A nanobody against the helical surface of a CdiI protein

The surface covered by this nanobody was mostly helical, with nonpolar side chains set among polar and charged ones and with loops at its edges. It belonged to a bacterial CdiI immunity protein domain-containing protein, of which the sequence below may be a single domain.

Target sequence: MQENFKIHFPLTYQLLGAWFSDADYEDLSDQEIINEYKKVSKSERLASLIREMNIILQIKNIDKDYISKLSNVYFEGRNDLFQWLNELYTYLTED

Starting nanobody: EVQLVESGGRLVRTGGSLRLSCAASGFTFGIDAMGWFRQAPGKEREVVAAIFGEPDSTWHADSVKGRFTISRDNAKNTVYLQMNSLKPEDTAVYYCAAFVFSPRTLKLSTYWGQGTQVTVSS

Predicted complex (target, then binder):
């Protein structure tokens, strides 16, 4: 499903691939990275990312190894992947 | 009133084929995604296939890839699941779901059908 992920979830693809894999953010926590993303994102873009994340968390049809390579984050199993994505979603939706 | 009504579930022999239908009505807003889920006795509900927005993009769980095909008929507001090469392990209640995102509230609403039983005998 790797080709379909970028097509269906382009903003999530960018968040994981560009923000979480960026060496300049290496010393930041996940919450700090999300906070920086929110600072530079227009409200429409943020709403679209939140839409993608809602769908992903409901359907759960993504490949753990694909996401691990995209984000440079290690996951022991699929439960760890979705727990992590749920944390990112929480940071995206909190104020 | 928003409704999803599944039909087409029945008893079928191993290797058989079956087509499920899900008719959607009462939606006055765009649907962001639709999917087929299944739940076998004693197991959690799992995604089988999904169909996304515009243009239609589809994907299928690995356990059904090559055997099941999701499709949509926008003129009839209906989503289908074509099931080929059925196995006893496919026995489950199959549910249609629709996912609607509100950019105003930033919340996803999920609408479920009542389910249709598929039983695959040896």
């Amino acid at each position: 499903m790797q080709e379909n992920f970028k097509i269906h979830f382009p903003l999530t693809y960018q968040l994981l691939g560009a923000w979480f894999s960026d060496a300049d953010y290496e010393d930041l926590s996940d919450q700090e990275i999300i906070n920086e993303y929110k600072k530079v994102s227009k409200s429409e873009r943020l709403a679209s990312l939140i839409r993608e994340m809602n769908i992903i968390l409901q359907i759960k049809n993504i490949d753990k190894d694909y996401i691990s390579k995209l984000s440079n984050v290690y996951f022991e199993g699929r439960n760890d992947l979705f727990q992590w994505l749920n944390e990112l979603y929480t940071y995206l939706t909190e104020d | 009133e928003v409704q999803l009504v599944e039909s087409g579930g029945r008893l079928v022999r191993t290797g058989g084929s079956l087509r499920l239908s899900c008719a959607a009505s009462g939606f006055t807003f765009g649907i962001d995604a639709m999917g087929w889920f299944r739940q076998a006795p004693g197991k959690e509900r799992e995604v089988v296939a999904a169909i996304f927005g515009e243009p239609d993009s589809t994907w299928h769980a690995d356990s059904v890839k090559g055997r099941f095909t999701i499709s949509r008929d926008n003129a009839k507001n209906t989503v289908y699941l074509q099931m080929n090469s059925l196995k006893p392990e496919d026995t489950a209640v199959y549910y249609c779901a629709a996912f609607v995102f509100s950019p105003r509230t930033l919340k996803l609403s999920t609408y479920w059908g009542q389910g249709t039983q598929v039983t695959v005998s040896s």

The structures and the changes in binding were all computed, and none was checked by experiment. Residues are numbered sequentially along each chain, not by an antibody scheme. Each step made one or more substitutions in the template, meaning the best nanobody so far.

Step 1 was D32->W in CDR1, and for the binder carrying it, predicted association with the target was strongly disfavored relative to the template. The aspartate had formed a salt bridge with target R51. Tryptophan removed the charge and added a bulky ring, either of which may have hurt, but the variant could not be placed reliably on the target.

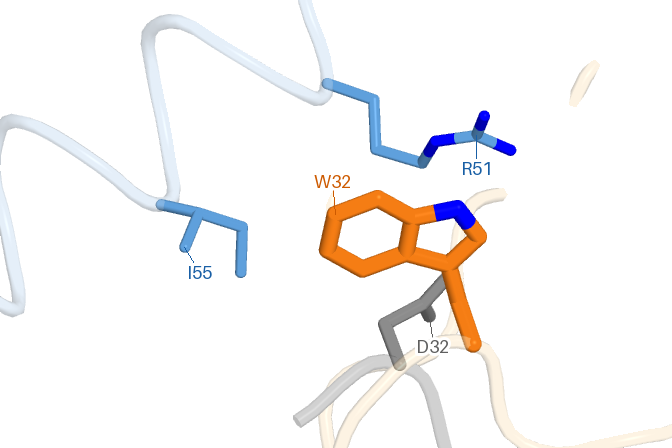
D32->W near target R51 and I55, with the old side chain in gray, the new one in orange and target residues in blue. The close-ups each come from a single predicted structure, whose polar contacts are dashed; the text goes by what most predictions agree on, which may be fewer bonds.

Step 2 made L108->W in CDR3, and in this variant, modelled recognition of the target was far poorer. The leucine had rested against target N54, I55 and Q58, whereas with tryptophan no dependable complex emerged. A large, rigid ring probably did not fit the space that leucine filled along the helix.

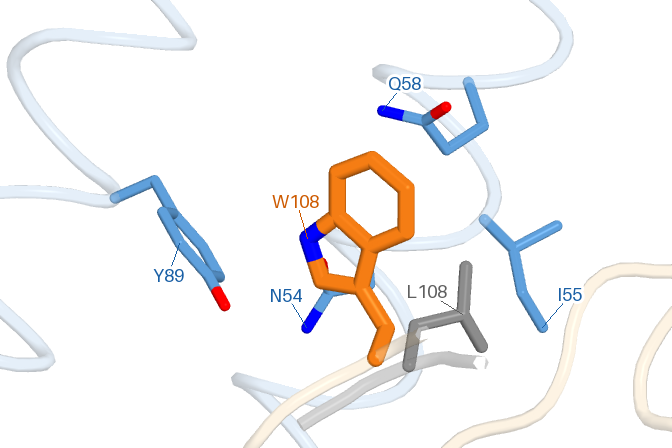
L108->W beside target N54, I55, Q58 and Y89.

In step 3, our model suggested that P103->Y in CDR3 enhanced recognition of the target. Proline had made no lasting contact, while tyrosine lay against target A47 and R51. An aromatic ring can cover an alanine methyl group and lie along an arginine side chain, which may explain the gain. This variant became the template.

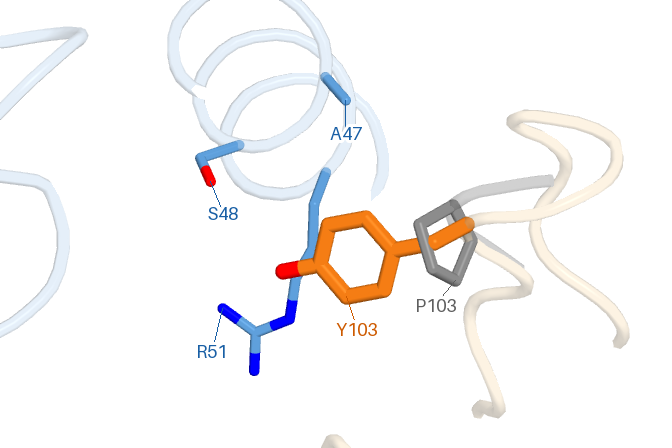
P103->Y beside target A47, S48 and R51.

Following F101->R in step 4, the complex showed severely impaired predicted binding. This CDR3 phenylalanine had leaned on target I50, R51 and N54, and the arginine variant found no convincing placement. A positive charge was presumably a poor match for both the nonpolar I50 and the like-charged R51.

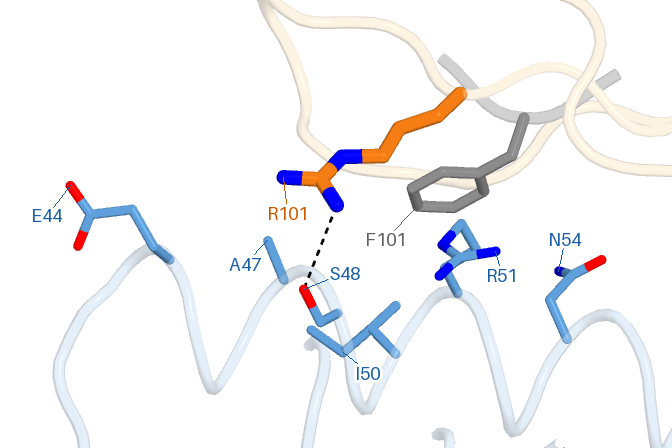
F101->R among target residues including A47, I50, R51 and N54.

For the binder carrying S57->F/Y103->N/L108->I in step 5, computed association was disfavored relative to the template. In CDR2, F57 touched target N4 and H8 but lacked the serine's hydrogen bond to H8. N103 lost the tyrosine's contacts with target A47 and R51, while I108 still met N54 and Q58. Either loss could have mattered, and their effects could not be separated.

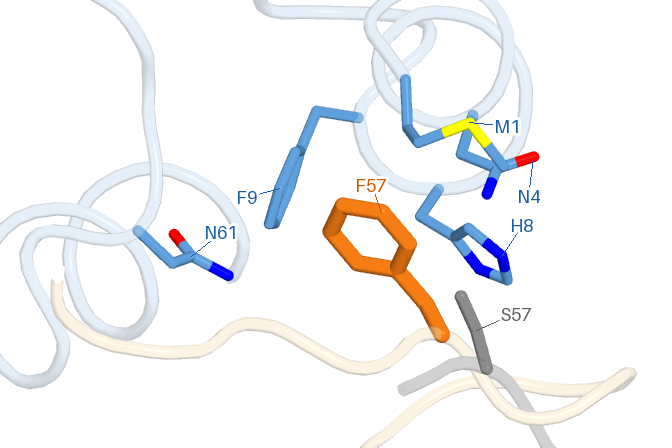
S57->F with nearby target residues, including N4, H8 and F9.

Step 6 introduced A33->V in CDR1, and in this variant, predicted recognition was far better. Alanine had only grazed target I59, whereas valine settled against both I55 and I59. Its extra methyl groups plausibly filled a gap over these nonpolar residues. Elsewhere in the binder, framework F37 now reached target I59, and T58 gained a backbone hydrogen bond to target N4. The valine was carried forward.

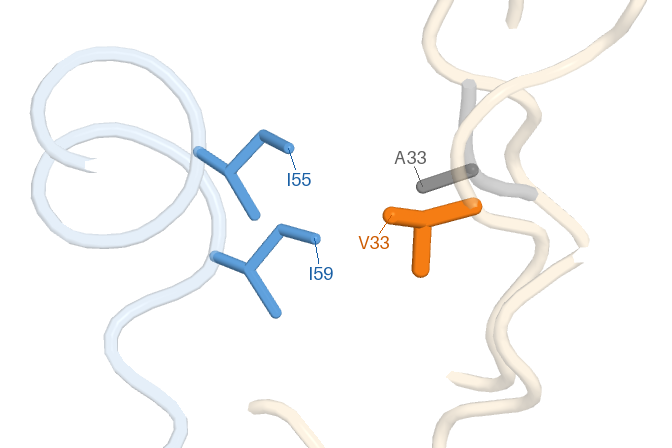
A33->V facing target I55 and I59.

In step 7, our model suggested that Y103->P hindered recognition of the target. Restoring the original proline removed the contacts with target A47 and R51. This mirrored step 3 and indicated that the tyrosine still contributed with V33 present, so Y103 stayed.

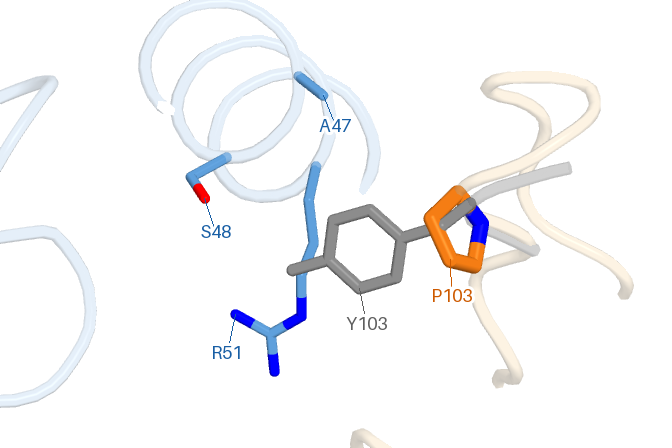
Y103->P beside target A47, S48 and R51.

Following A50->M/F52->Y/F101->V in step 8, modelled binding was greatly impaired. In the template, binder A50 had brushed target N61, F52 had covered target H8 and F9, and F101 had met target I50, R51 and N54. The variant gave no trustworthy structure for comparison. Crowding in CDR2 and loss of the ring in CDR3 were both possible causes.

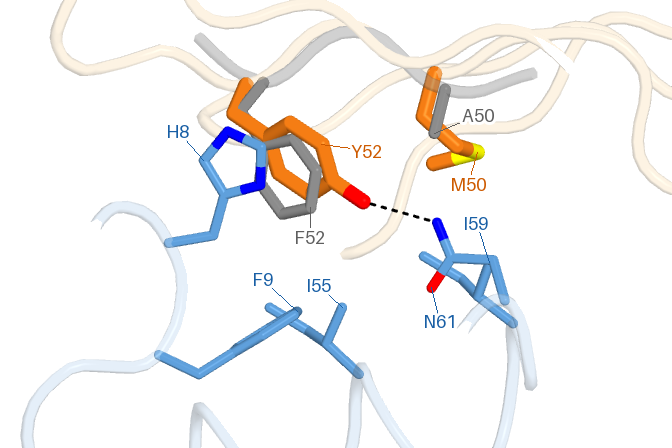
F52->Y and A50->M near target H8, F9, I55, I59 and N61.

For the binder carrying F29->S/M34->V/P55->L in step 9, predicted association was favored over the template. The CDR1 positions 29 and 34 had no persistent contact before or after. In CDR2, leucine gave up the proline's contact with target I7, and binder F101 also lost touch with target N54. The contacts therefore did not explain the gain. All three substitutions entered the template.

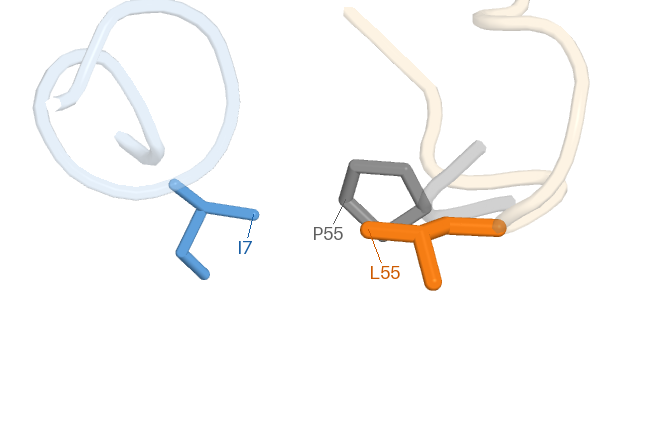
P55->L near target I7.

Step 10 made V33->Y, and in this variant, computed recognition was much poorer. Tyrosine touched target I55 and I59 just as valine had, so its partners alone did not account for the drop. Taken with step 6, the result suggested a size preference, with room for a small branched side chain but little for a ring.

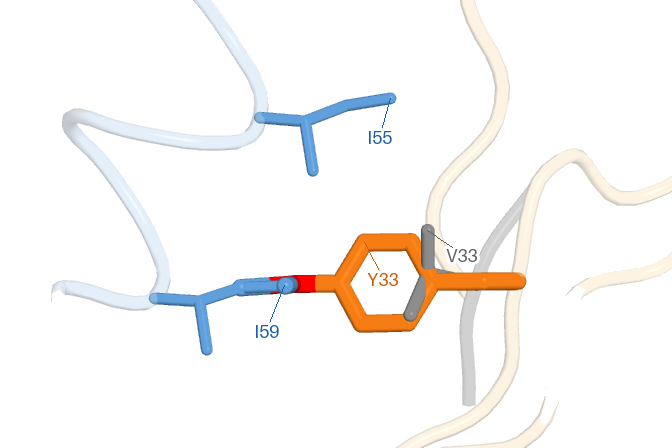
V33->Y facing target I55 and I59.

In step 11, our model suggested that S57->A/F101->Y/Y103->W strongly hindered recognition. A57 lost the hydrogen bond to target H8 and only skimmed I7 and H8. Y101 stayed against target I50 and R51 and added hydrogen bonding to the backbone of A47 and R51, while W103 spread over A47, S48 and R51. Added contacts thus did not guarantee a better design. The missing serine hydroxyl or strain from the larger CDR3 side chains may have outweighed them.

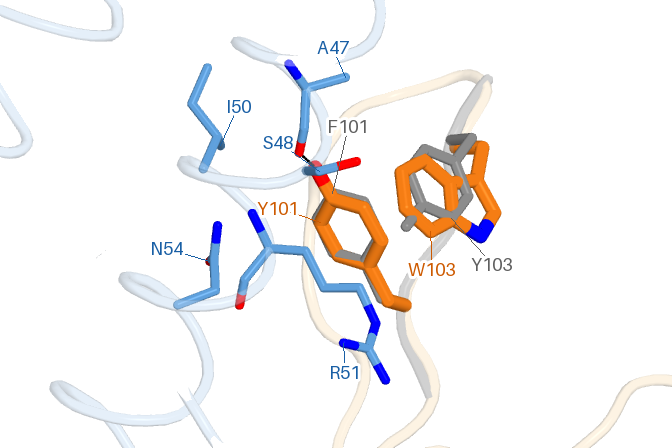
F101->Y and Y103->W along target A47, S48, I50, R51 and N54.

Following T28->I/G30->S/S109->T in step 12, the complex showed essentially unchanged predicted binding. None of these CDR1 and CDR3 positions engaged the target consistently with either side chain, which fitted the neutral result. The template was kept as it was.

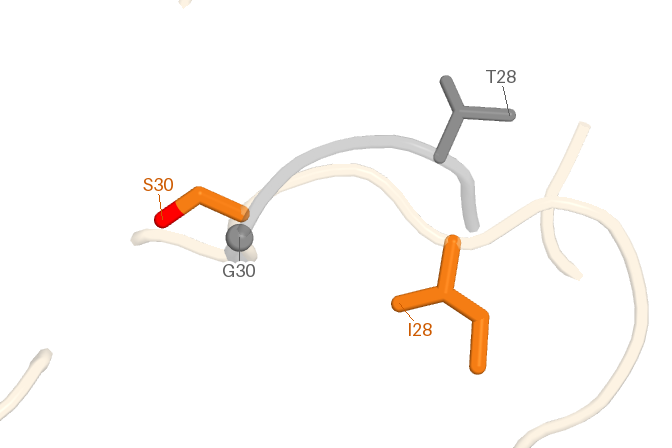
T28->I and G30->S, with no target residue close enough to be drawn.

For the binder carrying D32->Q in step 13, modelled association was disfavored relative to the template. Glutamine still lay against target R51 and formed a hydrogen bond with it, but the salt bridge was gone. A neutral polar partner apparently could not fully replace a negative charge, although the penalty was smaller than that of tryptophan in step 1.

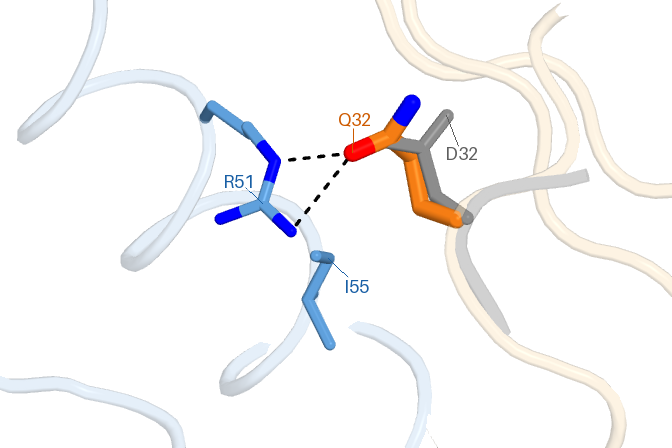
D32->Q near target R51 and I55.

Step 14 introduced F52->S, and in this variant, predicted recognition was poorer. The phenylalanine had sat against the rings of target H8 and F9, which the short serine no longer engaged. Framework contacts also lapsed, between binder F37 and target I59 and between binder V47 and target N61. The ring may therefore have helped seat the neighboring surface of the nanobody as well.

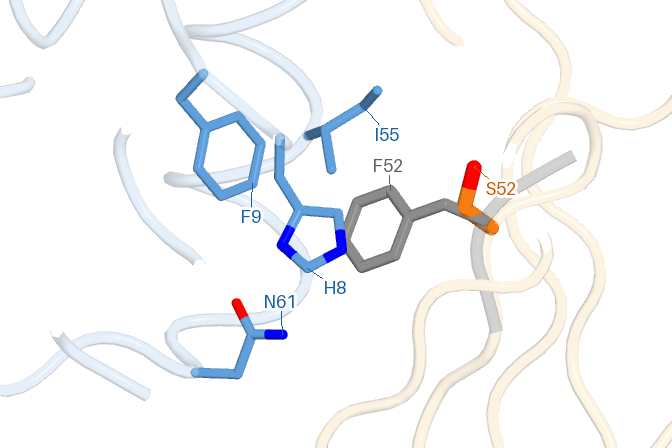
F52->S near target H8, F9, I55 and N61.

In step 15, our model suggested that F101->E severely hindered recognition. The ring that had covered target I50 and R51 was gone, and the binder's position became uncertain. Glutamate might in principle have paired with R51, yet it fared as arginine had in step 4. With both charges disfavored, the likely need here was nonpolar surface.

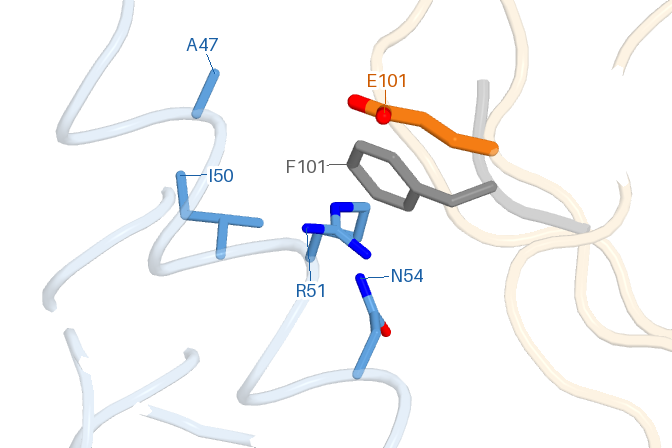
F101->E beside target A47, I50, R51 and N54.

Following V33->A/F52->I/Y103->P in step 16, computed binding was greatly impaired. A33 made only glancing contact with target I55 and I59, and P103 left target A47 and R51. I52 still met target H8 and F9, although binder V47 lost target N61. Undoing two earlier gains probably contributed, but the isoleucine's own effect remained unknown.

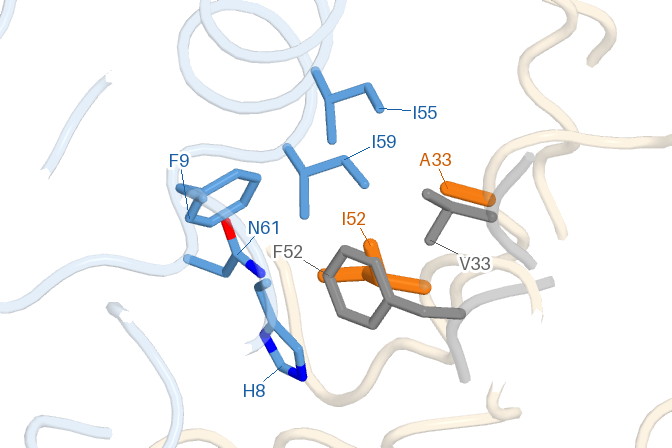
F52->I and V33->A near target H8, F9, I55, I59 and N61.

For the binder carrying V33->A/G53->P/T58->P in step 17, predicted association was on par with the template, which was retained. A33 only grazed target I59, and binder V47 again lost target N61. P53 made no stable contact, and P58 preserved the backbone hydrogen bond to target N4. Meanwhile, binder F52 gained target I55, and binder L55 reached target I7 and H8. The prolines may have reshaped CDR2 enough to offset the loss of valine.

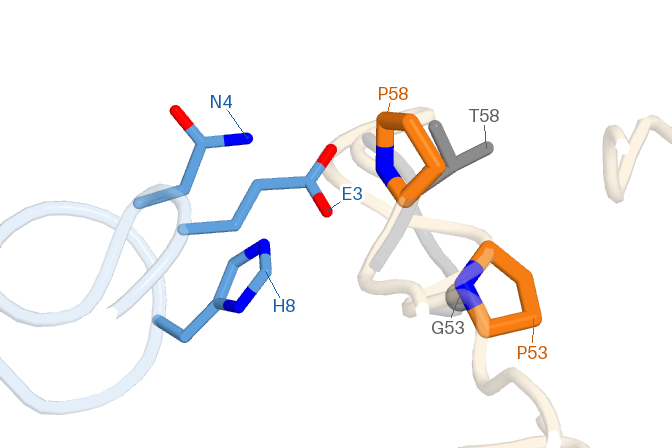
T58->P and G53->P near target E3, N4 and H8.

The best design overall was the template established in step 9, which carried F29->S/A33->V/M34->V/P55->L/Y103 in place of P103. It was predicted to bind far better than the starting nanobody, and its interface was modelled with confidence.

Final nanobody: EVQLVESGGRLVRTGGSLRLSCAASGFTSGIDVVGWFRQAPGKEREVVAAIFGELDSTWHADSVKGRFTISRDNAKNTVYLQMNSLKPEDTAVYYCAAFVFSYRTLKLSTYWGQGTQVTVSS

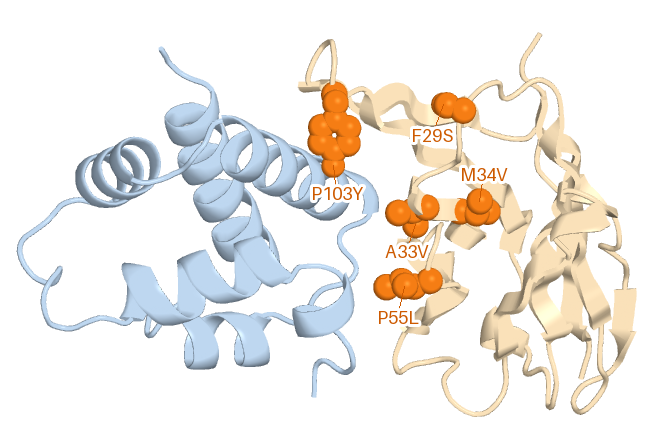
The whole final complex, with the target in pale blue, the binder in pale orange and side chains that differ from the start as orange spheres.

The predictions favored a binder that surrounded target R51, with a negative aspartate at position 32, phenylalanine at 101 reaching I50, and tyrosine at 103 reaching A47. Farther along the helix, target I55 and I59 were suited by a compact valine at binder position 33, and leucine at 108 lay along N54, I55 and Q58. Near the target's N terminus, H8 and F9 were served by phenylalanine at binder position 52, with serine at 57 hydrogen bonding to H8, although that serine was never changed alone. Binder F37, V47, W59, F99 and L106, and a salt bridge from binder K65 to target E3, added to the interface but went untested.

The predictions argued against large rings at binder positions 32, 33 and 108, either charge at 101, a neutral replacement at 32, serine at 52 and proline at 103. Overall, they favored nonpolar side chains sized to the helical surface, with the salt bridge to target R51 kept intact.